The target is the Lcl C-terminal domain-containing protein from Arenicella chitinivorans.

Target sequence: MRILLTLLFVFTSLNFAMANEVFIDNDDQTITDVVTGLTWQKAKPSTPLSFPAALQACTNLELGGHRDWRLPEVKELLSIVDFKRYDPAINTLYFPSTSGLYWMQTSDNGSVKRRILKTRYGSISEIIEMGNPYYNAVLNFRCVR

Starting minibinder: MKKLKLRIQGKVYTGEVPEPSLSFPRVADVRVKDEIFYLPKDDVKEVLEGKVKYKSYGDLEIEVVQ

Modelled complex:
């Protein structure tokens, strides 16, 4: 009887602690992912931008006392995607109002290339090349440091 | 490259899974046309190996090929 109650209590406490330790809301409009050490802009920018403008907007961002923000790389943005969720595949407790298409960058032989995160399933586009309908699209983005 | 069926809102596609992506820590790549889906690695493996017939993620499914 005592051993069963002890195991149930420990199990409940462990589940609670694990659920609360992935993301920290810094209370300054930034979210820290303790697993990756990355810090994210909590609220997505309200104005969608072209890819070059989004790159510059993150570089120019001053938030949470920091000025070293950037447009995320593919593997960085994918690190906040929750593949057990859908529509969106994002934890909206920590990243509220997250939906639609998001710019991200990748490096290919020293060149910055553009890709799109589709938040419904957490899927990504291939590299968006000149001539693709999305090349000059105005999309959401979220800065990271 | 291994293959499975990927069903999106009722429409079926051939999903291609690069074998190196099966070594990733959490997810495997499932490529459909010019889009890459990242799905739980163990689910993808079980479907590819025929251990389960399908796995669902809302209106998205992966299915074994014949």
């Amino acid at each position: 009887m005592r051993i069963l109650l002890t195991l149930l209590f420990v199990f409940t406490s462990l589940n609670f602690a694990m659920a609360n330790e992935v993301f920290i809301d810094n209370d300054d409009q930034t979210i820290t992912d303790v697993v990756t050490g990355l810090t994210w802009q909590k609220a997505k920018p309200s104005t969608p931008l072209s890819f070059p403008a989004a790159l510059q907007a993150c570089t120019n961002l001053e938030l949470g006392g920091h000025r070293d923000w950037r447009l995320p790389e593919v593997k960085e943005l994918l690190s906040i995607v929750d593949f057990k969720r859908y529509d969106p595949a994002i934890n909206t407790l920590y990243f509220p109002s997250t939906s639609g298409l998001y710019w991200m960058q990748t490096s290919d032989n020293g060149s910055v290339k553009r890709r799109i995160l589709k938040t419904r399933y957490g899927s990504i586009s291939e590299i968006i090349e000149m001539g693709n309908p999305y090349y000059n699209a105005v999309l959401n983005f979220r800065c990271v440091r | 490259m291994k293959k499975l069926k990927l069903r999106i809102q009722g429409k079926v596609y051939t999903g291609e899974v690069p074998e190196p992506s099966l070594s990733f820590p959490r997810v495997a790549d499932v490529r459909v046309k010019d889009e890459i889906f990242y799905l739980p690695k163990d689910d993808v493996k079980e479907v590819l190996e025929g251990k389960v017939k399908y796995k669902s993620y809302g209106d998205l499914e992966i299915e074994v090929v014949q």

All structures and binding outcomes here were computed, and none was measured in an experiment.

## Variant 1: Y38T

Binder Y38 sat on strand 4, with no reliable contacts because the starting design had no well-defined position on the target. With Y38T, the design ranked worse. Its placement remained uncertain, leaving the drop unexplained, and the starting design stayed the baseline.

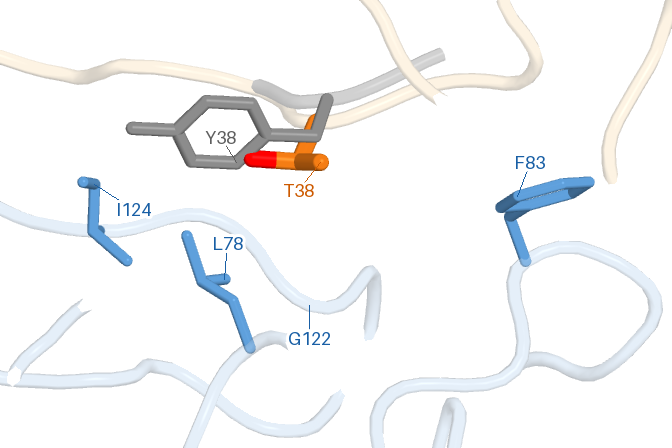
Y38T near target L78, F83 and I124, with the old side chain gray, the new one orange and target residues blue. In every panel, a dashed line is a polar contact in that particular model; the text counts only contacts that most of the models share.

## Variant 2: V27Y

V27, on binder strand 3, likewise had no dependable contacts. Replacing it with tyrosine strengthened the modelled interaction, and this became the baseline. The binder now had a defined pose, with Y27 against target F83. The larger aromatic side chain probably reached a surface that valine could not.

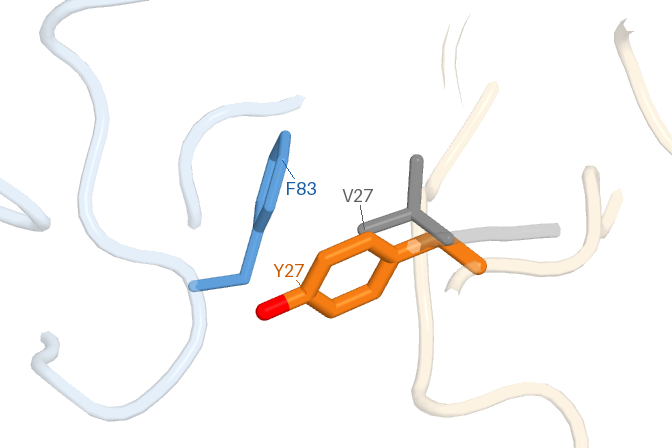
V27Y beside target F83.

## Variant 3: F37R

Binder F37, on strand 4, rested against target Y121 and S123. Predicted affinity fell sharply with F37R, and the binder could no longer be placed with confidence. A flexible, charged side chain was probably a poor substitute for a flat ring beside the target's tyrosine.

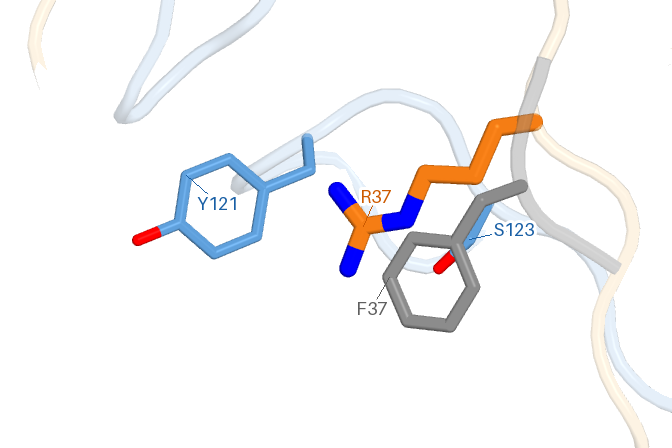
F37R with target Y121 and S123.

## Variant 4: E35W + Y38V

Both replacements were on strand 4. Binder E35 formed a salt bridge with target K118 and a hydrogen bond with S123, while Y38 lay against target L78, F83 and I124. Computed binding went down steeply, and the pose became unreliable. Losing the charge pair or shrinking the hydrophobic contact could each have been responsible.

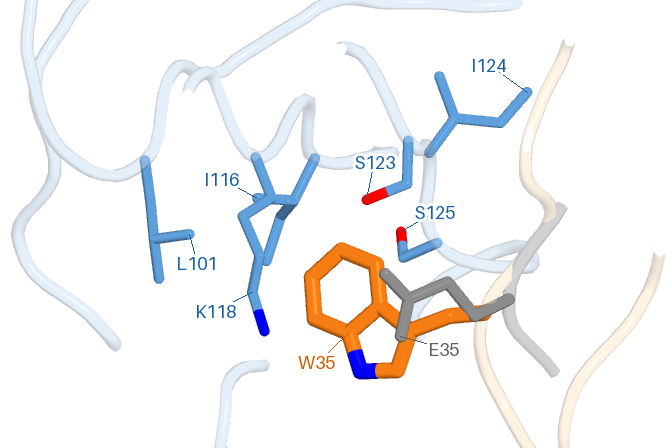
E35W among target residues including K118, S123 and I124.

## Variant 5: Q9E + S23T + Y27S + V65A

In the binder's loops, Q9 grazed target R120 and Y121, S23 brushed target K75, and V65 made no lasting contact. Binder Y27 leaned on target F83. The combination ranked far worse and had no clear pose. Removing the recently added tyrosine was a plausible cause, though the other replacements could have contributed.

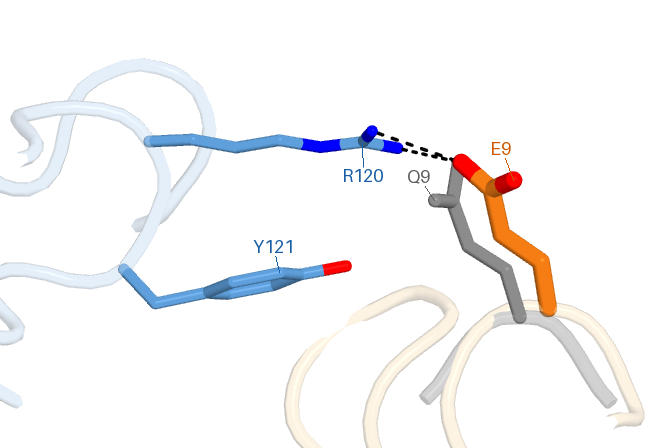
Q9E near target R120 and Y121.

## Variant 6: I36F

Binder I36, on strand 4, made a backbone hydrogen bond with target I124 and touched both I124 and E126. I36F was predicted to be deleterious. Phenylalanine kept those interactions and also reached target S125, but binder D34 left target I127 and moved against E126. Repulsion between these acidic residues may have outweighed the added contact.

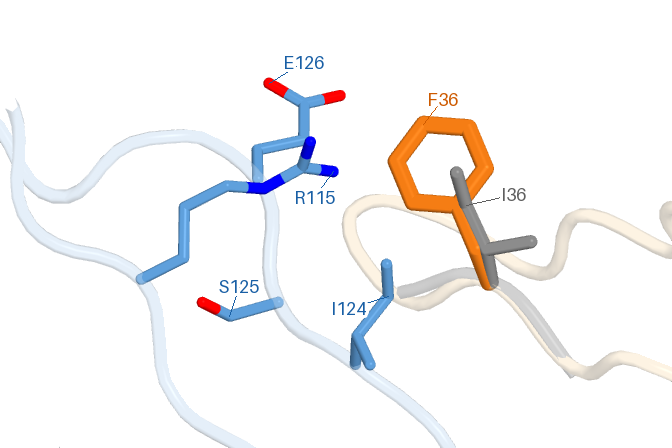
I36F with target R115, I124, S125 and E126.

## Variant 7: S23W + D34V

Binder S23 only skimmed target K75. D34, also in a loop, touched target I127 and shared a backbone hydrogen bond with E126. The modelled interaction got weaker. W23 spread over target V74, K75 and I124, and V34 kept the backbone bond while resting on target E126, which lost contact with binder I36. Added hydrophobic surface was evidently not enough, though neither replacement could be blamed individually.

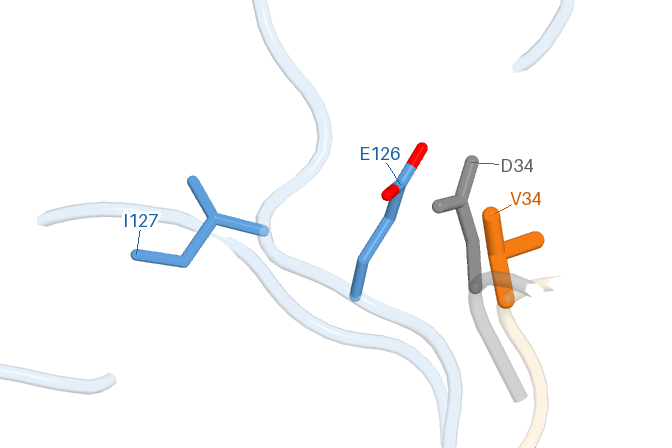
D34V beside target E126 and I127.

## Variant 8: P18L + Y57R

Binder P18 lay in a loop without stable target contact, and Y57, on strand 5, made only glancing contact with target Y121. Predicted affinity rose, and both replacements entered the baseline.

L18 stayed out of the interface, whereas R57 lay along target F83 and hydrogen-bonded to its backbone. Binder D34 and I36 lost their contacts with target I127 and E126, respectively. Arginine's long reach and ability to donate hydrogen bonds offered the likeliest explanation, but it was not tested alone.

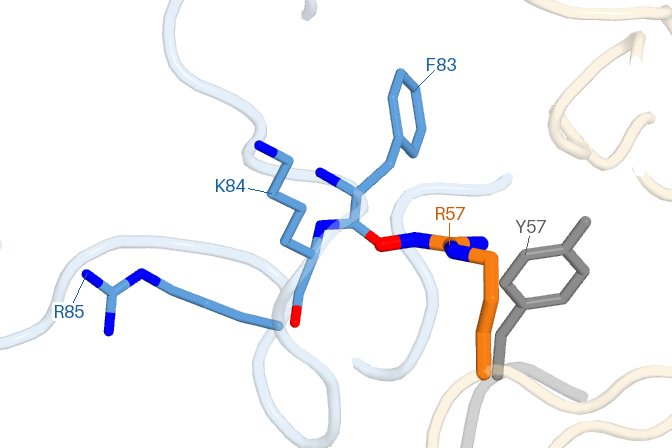
Y57R with target F83, K84 and R85.

## Variant 9: Y38F

Y38F removed the hydroxyl from the binder ring that sat against target L78, F83 and I124. It was predicted to be neutral, and the baseline kept tyrosine. Phenylalanine touched the same residues, suggesting that this hydrophobic patch had little use for the hydroxyl.

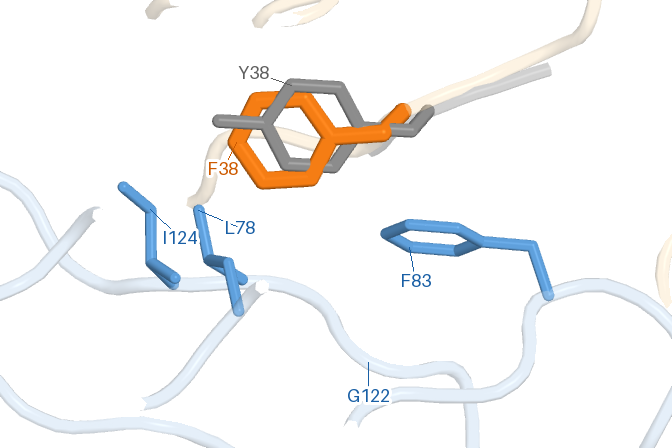
Y38F against target L78, F83 and I124.

## Variant 10: V64P

V64, in a loop near the binder's C-terminus, had no persistent contact with the target. Computed binding went up with proline, which was carried forward. P64 did not engage the target either, so the contacts did not explain the gain.

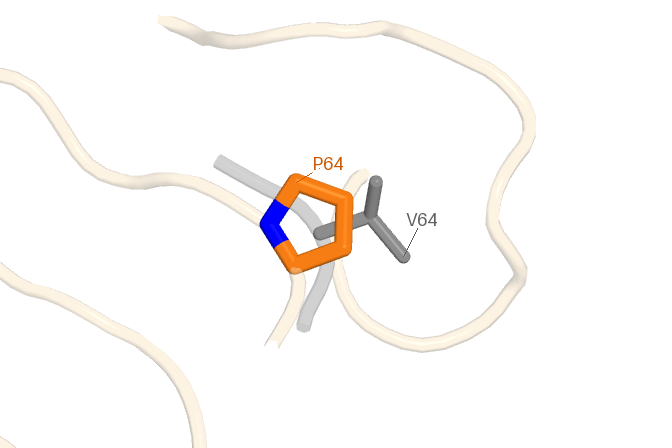
V64P, with no target residue close enough to draw.

## Variant 11: I8M + R31S + Y38L + R57G

Binder I8, on strand 1, touched target Y121, R31 on strand 3 grazed target E126, and Y38 covered the hydrophobic patch. In this baseline, binder R57 lay against target F83 and Y121 and hydrogen-bonded to the backbones of F83, R85 and Y121.

The modelled interaction became much weaker. M8 still reached Y121, but L38 retained only F83, and S31 and G57 made no consistent contact. Binder F24 also left target F83, binder D59 lost its salt bridge to target R120, and binder D34 approached the like-charged E126. The drop may have reflected several of these changes together.

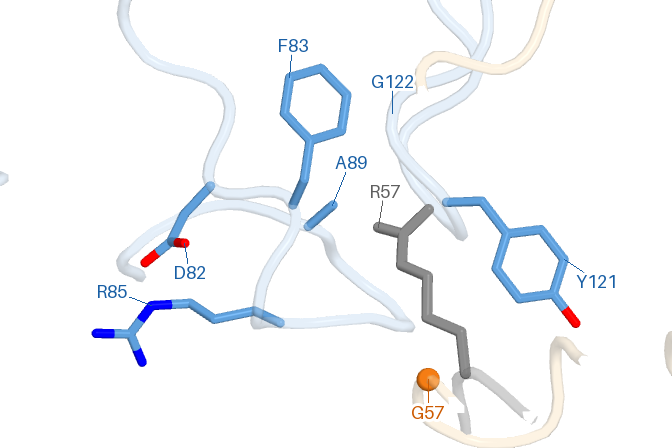
R57G near target F83, R85 and Y121.

## Variant 12: Y38M + R57Y

This variant replaced binder Y38, on the hydrophobic patch, and returned R57, which bonded to the target backbone, to its original tyrosine. Predicted affinity dropped a long way. M38 still touched target L78, F83 and I124, but Y57 merely brushed Y86 and Y121. The lost hydrogen bonds pointed toward position 57, although methionine may also have fitted less well than a ring.

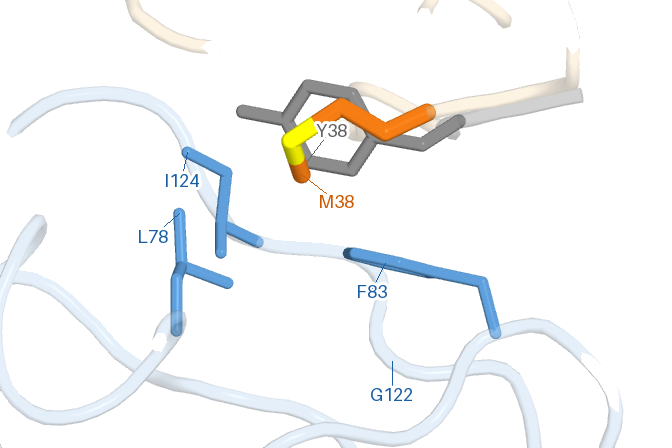
Y38M with target L78, F83 and I124.

## Variant 13: I36H + F37D + R57E + D59Y

Binder I36 bonded to the backbone of target I124, F37 touched target Y121 and S123, and R57 engaged target F83, R85 and Y121. In a nearby binder loop, D59 paired with target R120 and hydrogen-bonded to Y121.

The set was predicted to be strongly deleterious, and no trustworthy pose remained. It exchanged hydrophobic side chains for polar ones, removed a salt bridge and put an acid where hydrogen-bond donors had been, any of which could have mattered.

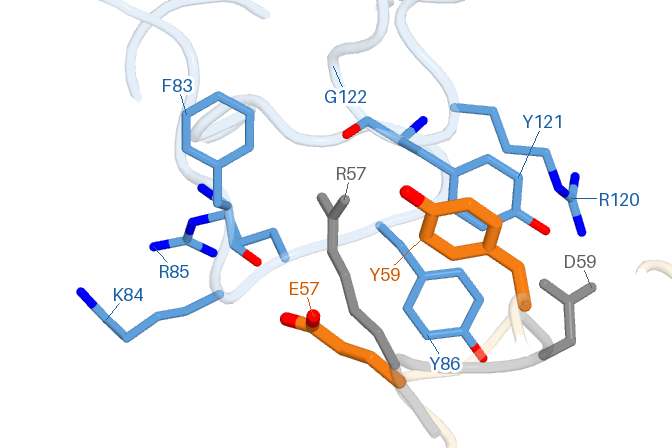
R57E and D59Y overlaid on the baseline's pose, near target F83, R85, R120 and Y121.

## Variant 14: L6V + T14I + D43K + E61M

These binder positions lay on strand 1, strand 2, the helix and strand 6, respectively, and none was in regular contact with the target. The variant ranked better and became the baseline.

The new side chains also stayed out of the interface. Elsewhere, binder Q9 settled against target R120, and binder R57 reached Y86 while giving up its bonds to the F83 and R85 backbones. The benefit was presumably indirect and could not be assigned to one replacement.

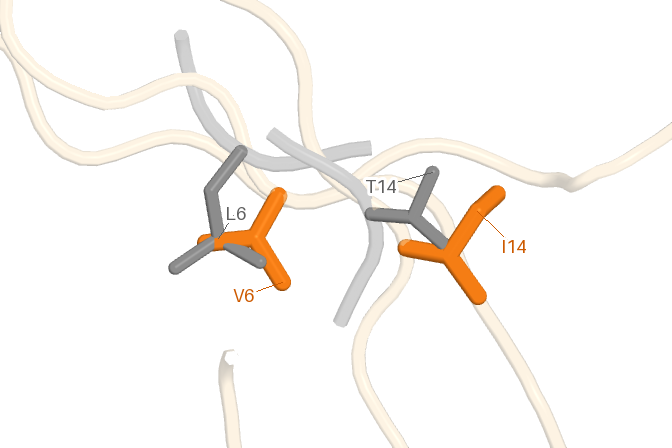
L6V and T14I, with no target residue within drawing range.

## Variant 15: Y27V

Binder Y27, lying against target F83, was changed back to valine. Computed binding went down. V27 lost the contact, and although binder L22 reached target K75 and R57 regained its bond to the F83 backbone, these apparently did not compensate. This supported a direct role for the ring at position 27.

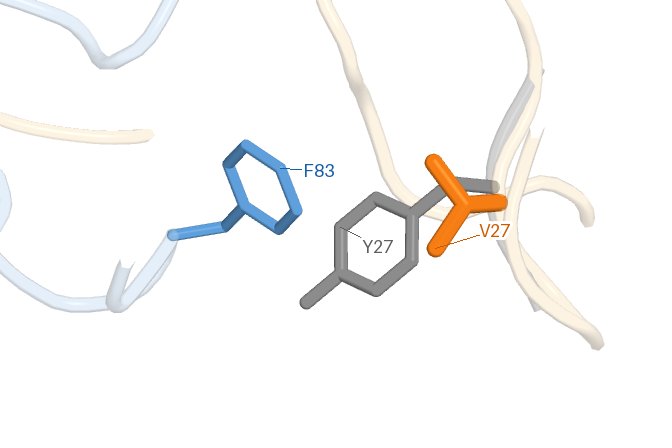
Y27V beside target F83.

## Variant 16: F24K

F24 extended from a binder loop onto target L78 and F83. Predicted affinity was essentially unchanged with lysine, and F24 was retained. K24 touched both residues, probably through its hydrocarbon stem, and hydrogen-bonded to the L78 backbone. That bond may have offset the loss of binder Q9's contact and D59's salt bridge with target R120.

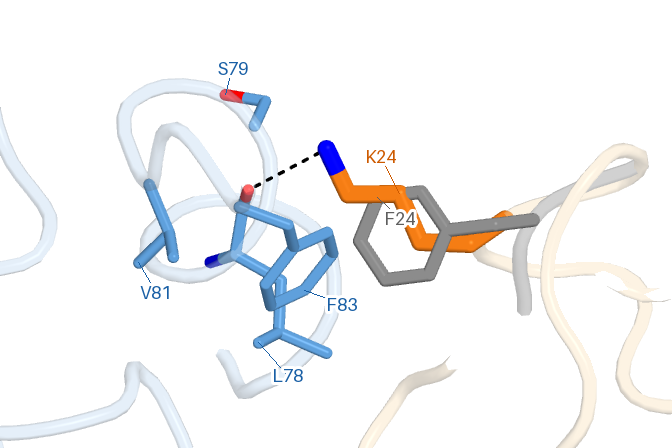
F24K with target L78, S79, V81 and F83.

## Variant 17: Y38F

Y38F was tried on the newer baseline, where binder Y38 still met target L78, F83 and I124. The variant ranked about the same and was not adopted. F38 preserved those contacts, though binder Q9 slipped off target R120. Again, the hydroxyl appeared dispensable.

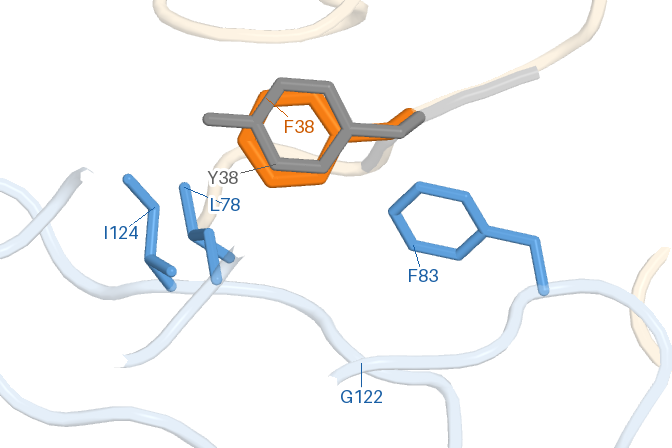
Y38F in the newer baseline, with target L78, F83 and I124.

## Variant 18: S23N

Binder S23 had no sustained target contact in this baseline. With asparagine, the modelled interaction held level, so serine stayed. N23 reached target L78, but a polar amide probably gained little from touching leucine.

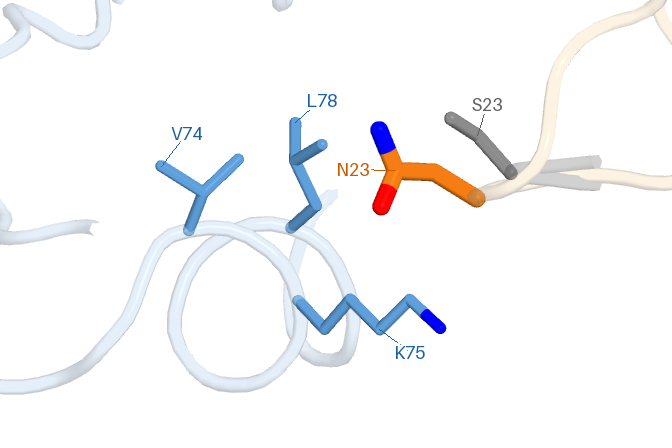
S23N near target V74, K75 and L78.

## What the predictions favor

The best design was variant 14, which carried L6V + T14I + P18L + V27Y + D43K + Y57R + E61M + V64P. It ranked far better than the start and had a confidently predicted interface.

Final sequence: MKKLKVRIQGKVYIGEVLEPSLSFPRYADVRVKDEIFYLPKDKVKEVLEGKVKYKSRGDLMIEPVQ

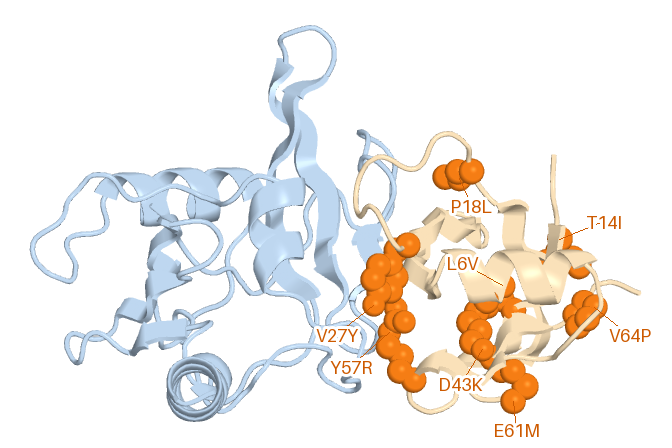
The final complex, with the target pale blue, the binder pale orange and side chains that differ from the start as orange spheres.

The predictions favor aromatic side chains on the target's hydrophobic patch of L78, F83 and I124. That means tyrosine at binder position 27, and either tyrosine or phenylalanine at 38. Position 24 was more forgiving, accepting lysine in place of phenylalanine.

Beside this patch, they favor backbone hydrogen bonds from binder D34 and I36 to target E126 and I124, with isoleucine preferred over phenylalanine at 36. Target Y121 was surrounded by binder I8, F37, R57 and L60. Here the results support a ring at 37 and, less directly, arginine at 57. Complementary charges completed the interface, with binder E35, D59 and R31 paired to target K118, R120 and E126, though none was tested alone.

The predictions argue against small side chains at 27 or 38, charge at 37, and pushing an acidic residue toward target E126. Extra contacts did not reliably improve computed binding, while some replacements outside the interface did, for reasons the contacts left unclear.